# Fitting a minibinder to a PemK/MazF toxin

A methionine, sitting on a strand beside an alanine-rich helix, marked the middle of our site. It belonged to a PemK/MazF family toxin from a type II toxin-antitoxin system of Nocardioides, and facing it was a minibinder of 94 residues. Nothing here was measured at the bench: every structure and every effect on binding was computed.

Here is the target: MTDQPDGSPDGSPDGSPDGSYAPLSDGRPDPGEVVWAWVPFEDDPARGKDRPVLVIGTETATDGDLLVRCLVLTSKDHDRDTAQEAAAGRLWMDVGTGGWDREGRPSEVRLNRLVILPAADVRREGAALARPVYDAVIAARAALDSDPR

And the starting binder: QSEKKKGLTKEDIIKFLEKLENPPFVILAMLGESEEQEKLFEELLEKFKGKLTIIGIRVSEDQSEKFYNFFKNEFGKVYVLYSELNIVIYAILQ

Structure prediction before any mutation:
């Protein structure tokens, strides 16, 4: 017997499923786009830095403002202590190169840190992941976030 | 016959990847930390540029098991290959 024939993911309490690949220019950030935003440091939120971020969805704030659900990108050759990152349970997935890095450096996306930003605070430059890369990111997130059985 | 072996060589991995018929993507999960793993990953990216979407992730063995269980349930058919370099390759079949 199945647990529930129709749980209706669209009506879920989080209200914002991870979006299907749709990096279209329609006046808002769309899933698959890579945009720029000020991102607080995880260990010192009073400080931060401009970074490329991957849009994976949107949600509506309590006050009605549009929010963007994002994952942080960084170049592979930047200042991460691999042992410290692993000990902290941080997961980085290679996403290759694209228009978000003017030097053409390969980038990684942090899978397990969702950053939610006002849509008005991101800056779009027309960059996006290729569809297969985006789909792999979402699949990896789903696999890692699945409940233990 | 089990698809898990003592370990596949680089040449075995290349032959396997050459036979795939347009999977949506291939995840190369690197268990532990090794310069040899990174070199292999970079070489595979270059060799299969434009042919396969190969995406690397560094994971623990427990996380790799979550990948296997999820992908098998979601897609029904998944190849899982182990190499002598502690790399697990997930390729999704149609």
């Amino acid at each position: 017997m199945t647990d529930q024939p129709d749980g209706s993911p669209d009506g879920s309490p989080d209200g914002s499923p991870d979006g299907s690949y749709a990096p279209l220019s329609d006046g808002r950030p769309d899933p698959g786009e890579v945009v720029w935003a000020w991102v607080p440091f995880e260990d010192d939120p009073a400080r931060g830095k401009d970074r490329p971020v991957l849009v994976i969805g949107t949600e509506t704030a309590t006050d009605g403002d549009l929010l963007v659900r994002c994952l942080v990108l960084t170049s592979k050759d930047h200042d991460r202590d691999t042992a410290q990152e692993a000990a902290a349970g941080r997961l980085w997935m290679d996403v290759g190169t694209g228009g978000w890095d003017r030097e053409g450096r390969p980038s990684e996306v942090r899978l397990n840190r969702l950053v939610i930003l006002p849509a008005a605070d991101v800056r779009r430059e027309g960059a996006a992941l290729a569809r297969p890369v985006y789909d792999a990111v979402i699949a990896a997130r789903a696999a890692l976030d699945s409940d233990p059985r | 016959q089990s698809e898990k072996k003592k370990g596949l060589t680089k040449e075995d991995i290349i032959k396997f990847l050459e036979k795939l018929e347009n999977p949506p993507f291939v995840i190369l999960a690197m268990l532990g930390e090794s310069e040899e793993q990174e070199k292999l990953f970079e070489e595979l990216l270059e060799k299969f540029k434009g042919k396969l979407t190969i995406i690397g992730i560094r994971v623990s063995e427990d996380q790799s098991e979550k990948f296997y269980n999820f992908f098998k349930n979601e897609f029904g058919k998944v190849y899982v290959l182990y190499s002598e370099l502690n790399i697990v390759i997930y390729a999704i079949l149609q």

At the outset, the binder's second strand ran alongside the target's Met93 and Asp94, while its third helix lay across the target's helix from Ala139 to Leu144. Each variant made one swap in the working design, meaning the best binder up to that point.

## 1. G56M

G56M made predicted binding far weaker. Gly56, in the binder's second strand, had shared a backbone hydrogen bond with the target's Asp94. With methionine there, the binder could not be placed reliably. Perhaps the strands lay too close to admit a long side chain. Glycine stayed.

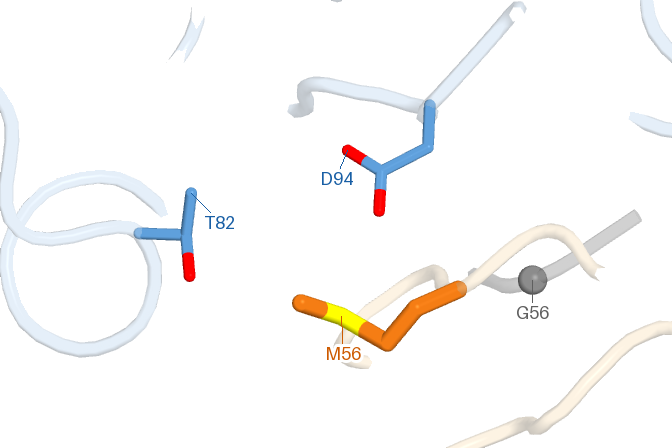
G56M near the target's Thr82 and Asp94, with the old residue in gray, the new one in orange and target residues in blue. These views use one predicted model apiece and draw its polar contacts as dashes; the text follows the consensus of the predictions, so the two can differ.

## 2. F71I

Taken alone, the F71I variant was expected to bind much less tightly than the working design. Phe71, in the binder's third helix, had rested against the target's Ala139; isoleucine left no dependable bound structure. A shorter, branched side chain may have been unable to cover so small a partner as the ring had. The swap was dropped.

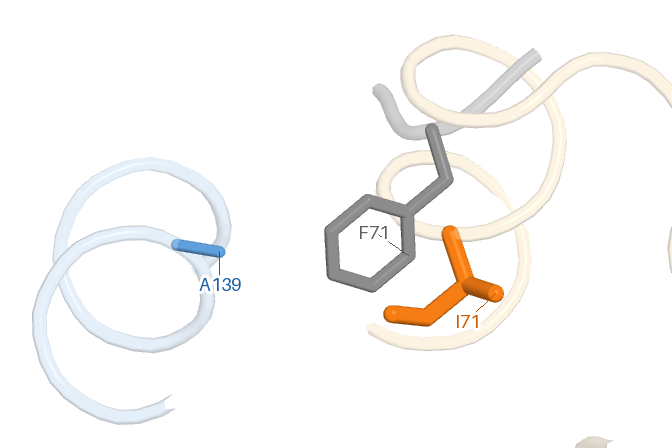
F71I beside the target's Ala139.

## 3. I57P

When the binder underwent I57P, its complex was predicted to form far less readily. The binder's Ile57 had leaned on the target's Met93, and the proline variant found no convincing position. Proline lacks an amide hydrogen and constrains the backbone, so it plausibly distorted the second strand right beside the bond to the target's Asp94. Isoleucine remained.

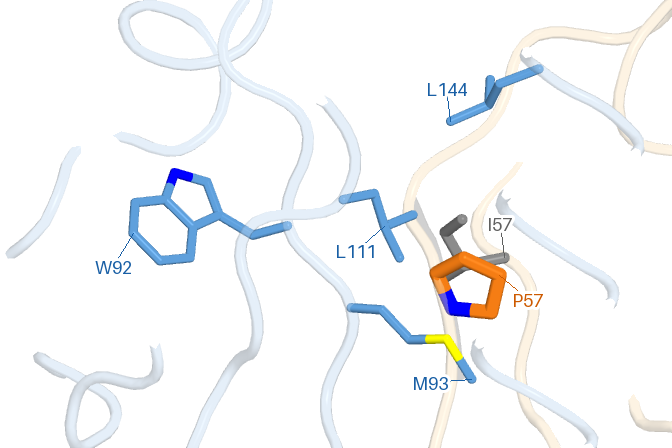
I57P among the target's Trp92, Met93, Leu111 and Leu144.

## 4. I27L

Honestly, the I27L variant looked like an improvement in the prediction. Ile27, in the binder's first strand, had pressed against the target's Met93, whereas leucine only grazed it. Elsewhere, the binder's Thr53 picked up the target's Val133, and the binder's Gln63 let go of the target's Leu91. That trade did not obviously explain the gain, but Leu27 entered the working design.

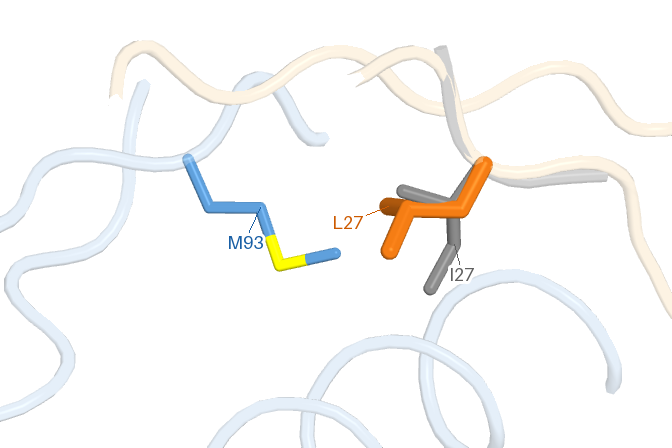
I27L next to the target's Met93.

## 5. F71L

Given F71L, the binder was expected to bind the target far worse. Where the binder's Phe71 had covered the target's Ala139, leucine yielded no trustworthy arrangement. Leucine suits helices better than isoleucine does, yet both failed, suggesting that the ring's reach or flat face mattered. Phenylalanine was kept.

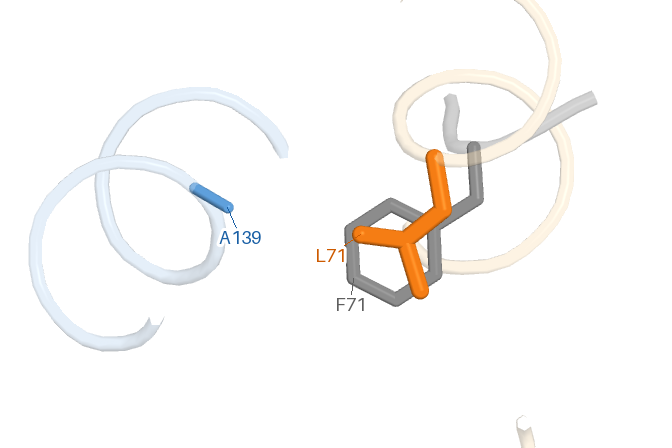
F71L with the target's Ala139.

## 6. I57M

With I57M in place, the prediction left the working design as much the better binder. On the binder's second strand, methionine kept isoleucine's contact with the target's Met93 and also reached Leu111 and Ala140, while the binder's Thr53 lost the target's Val133. So touching more residues did not help. As with proline, the cost may have come from giving up a beta-branched residue well suited to a strand. The swap was set aside.

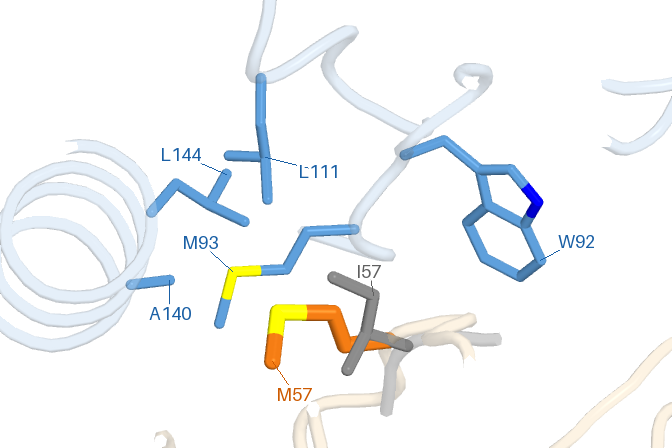
I57M amid the target's Trp92, Met93, Leu111, Ala140 and Leu144.

## 7. K66G

K66G made computed binding much weaker. Lys66, in the binder's third helix, had lain against the target's Leu144, and with glycine the binder's placement became uncertain. Lysine's long hydrocarbon stem can make a good partner for leucine. Glycine removed that stem and probably loosened the helix too, so lysine stayed.

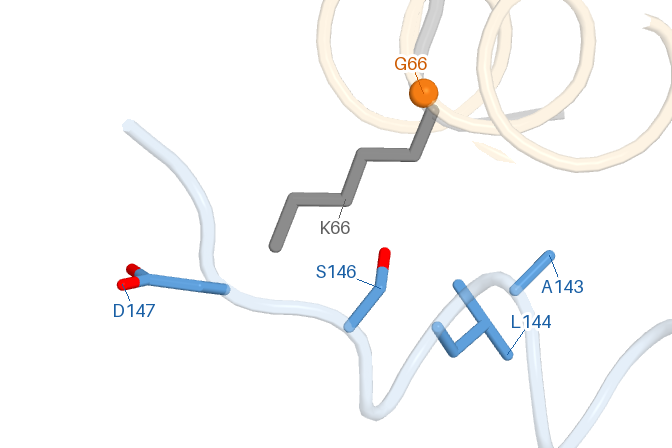
K66G near the target's Ala143, Leu144, Ser146 and Asp147.

## 8. I55F

On its own, the I55F variant was predicted to hold the target far less tightly than the working design. Ile55, in the binder's second strand, had nestled among the target's Met93, Val133 and Ala136. Phenylalanine gave no credible complex, presumably because its ring was too bulky where the target's strand met its helix. It was not carried forward.

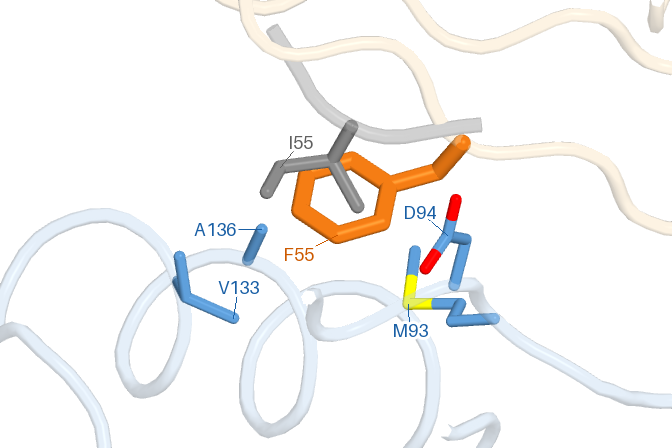
I55F among the target's Met93, Asp94, Val133 and Ala136.

## 9. P24K

Once the binder underwent P24K, its modelled complex formed more readily. At this position in the binder's first strand, proline and lysine alike merely brushed the target's Pro132. The changes came farther away: the binder's Gln63 regained the target's Leu91, and the binder's Phe75 met the target's Ala139. Releasing proline's backbone constraint may have let the binder settle differently. Lys24 joined Leu27 in the working design.

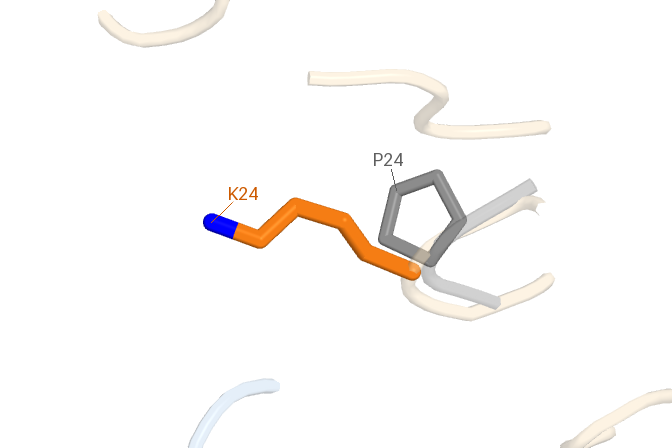
P24K on the binder, with no target residue close enough to be drawn.

## 10. L27D

Frankly, the L27D variant looked like a long step backward in predicted binding. The binder's Leu27 had only skimmed the target's Met93 and Ala140, yet aspartate left no reliable fit. Isoleucine and leucine had both been accommodated, so the likely trouble was a charge in greasy surroundings, possibly within the binder's own core. Leucine held its place.

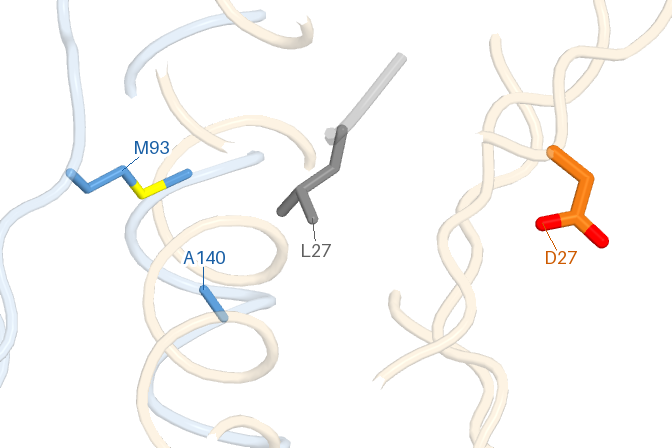
L27D, laid onto the earlier design's pose, with the target's Met93 and Ala140.

## 11. E38L

Given E38L, the binder was predicted to bind much more poorly. Glu38, in its second helix, had formed a salt bridge with the target's Lys76, a loop residue that leucine hardly reached. The binder's Glu33 also lost its hold on the target's Thr82, including a hydrogen bond, and its bond to the backbone of Ala83. Removing one charge apparently unsettled a whole polar patch. Glutamate was retained.

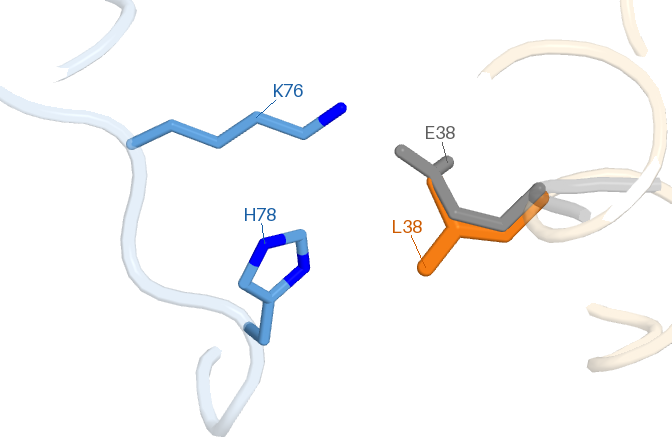
E38L beside the target's Lys76 and His78.

## 12. Q63G

When Q63G went ahead, the working design remained the better predicted binder. Gln63, in the binder's third helix, had touched the target's Leu91 and Leu144. Glycine kept only a faint contact with Leu144, and the binder's Ile57 slipped off the target's Leu111. Glutamine seemed to be filling useful space between leucines despite its polar tip, and it stayed.

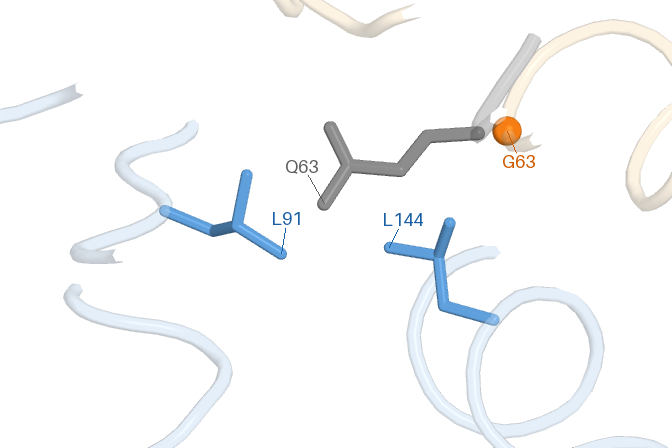
Q63G with the target's Leu91 and Leu144.

## 13. T53P

T53P made little difference to predicted binding. Thr53, in a binder loop, had contacted the target's Pro132 and Val133; proline kept only Pro132. The binder's Glu33 again lost its links to the target's Thr82 and Ala83, which hinted that those losses alone had not caused the fall with E38L. With nothing gained, the working design kept threonine.

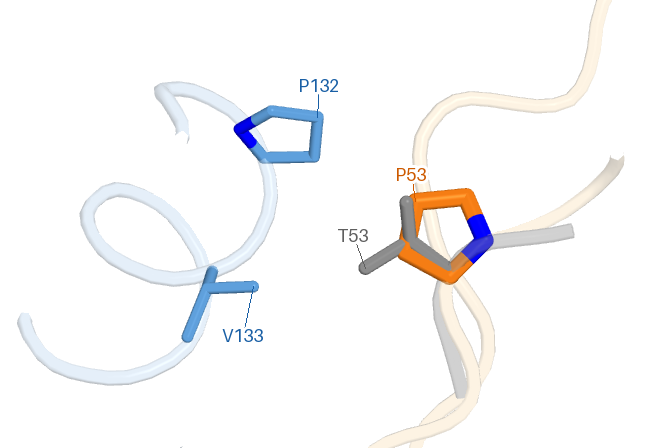
T53P near the target's Pro132 and Val133.

## 14. I55T

Taken alone, the I55T variant was expected to bind more tightly than the working design. The binder's Ile55 had touched the target's Met93, Val133 and Ala136, while threonine retained just Met93, so the contacts did not account for the gain. Threonine is smaller but still beta-branched, and alongside the phenylalanine result, this suggested a cramped strand position. Thr55 was carried forward.

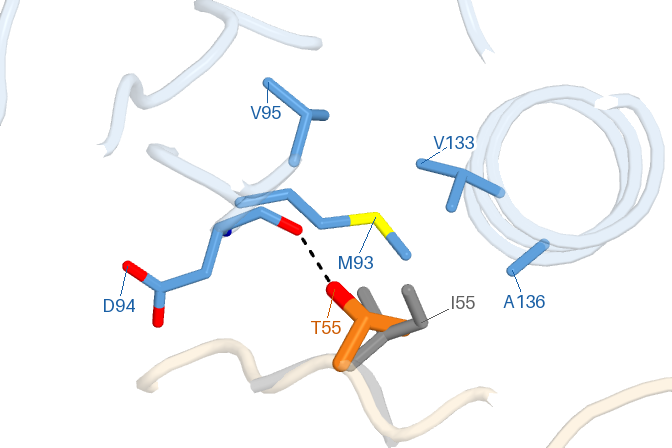
I55T among the target's Met93, Asp94, Val95, Val133 and Ala136.

## 15. F41Y

After the binder underwent F41Y, its complex was predicted to form about as readily as before. In the second helix, tyrosine preserved phenylalanine's contact with the target's Asp94 and added a hydrogen bond to it. The binder's Lys24 gained a salt bridge to the target's Asp135, and its Thr55 replaced Thr53 against the target's Val133. However, the binder's Lys66 lost a hydrogen bond to the backbone of the target's Leu144. Gains and losses may have cancelled, and phenylalanine stayed.

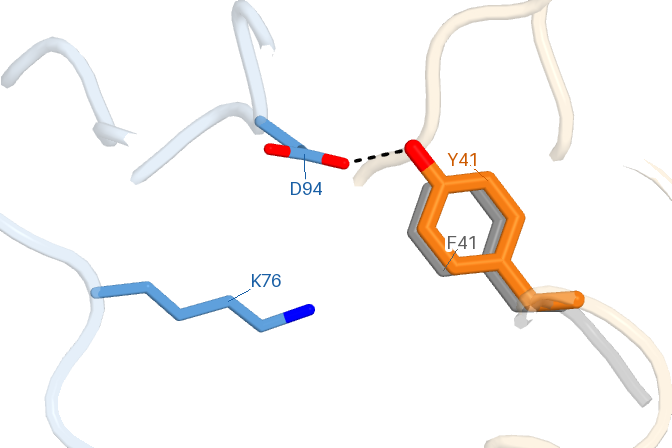
F41Y beside the target's Lys76 and Asp94.

## 16. F67M

Honestly, the F67M variant looked like a wash in the prediction. Phe67, in the binder's third helix, had spanned the target's Ala140, Ala143 and Leu144. Methionine reached only Leu144, and the binder's Lys66 lost both its packing and its hydrogen bond there. The contacts left that tolerance unexplained. The swap was not adopted.

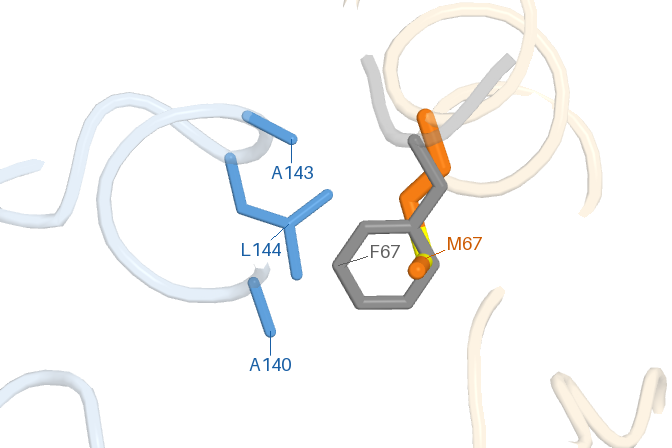
F67M facing the target's Ala140, Ala143 and Leu144.

## What this target asked of a binder

The best design overall carried P24K, I27L and I55T, and it ranked far above the start in predicted binding, with a confidently modelled interface.

Its sequence was: QSEKKKGLTKEDIIKFLEKLENPKFVLLAMLGESEEQEKLFEELLEKFKGKLTITGIRVSEDQSEKFYNFFKNEFGKVYVLYSELNIVIYAILQ

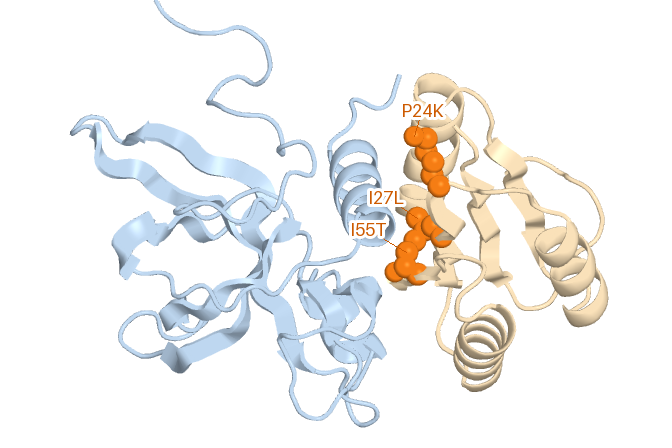
The whole final complex, with the target in pale blue, the binder in pale orange and the side chains changed by P24K, I27L and I55T as orange spheres.

Around the target's Met93 and Asp94, the predictions favored a compact binder strand: small, branched Thr55, then Gly56 making the backbone hydrogen bond, then Ile57 against the target's Met93 and Leu111. On the binder's first strand, they preferred leucine at 27 and lysine over proline at 24, though neither made much direct contact.

Over the target's alanine-rich helix, they favored an aromatic ring at binder position 71, accompanied by Phe70 and Phe75, which were never varied. Position 67 accepted phenylalanine or methionine, and the long side chains of the binder's Gln63 and Lys66 lay against the target's Leu144. At the polar edge, they favored the binder's acidic Glu38 opposite the target's Lys76, and either phenylalanine or tyrosine at 41 against the target's Asp94.

What the predictions warned against in the binder was bulk at 55 or 56, proline or methionine at 57, a negative charge at 27, loss of the acid at 38, glycine at 63 or 66, and a branched aliphatic side chain in place of the ring at 71.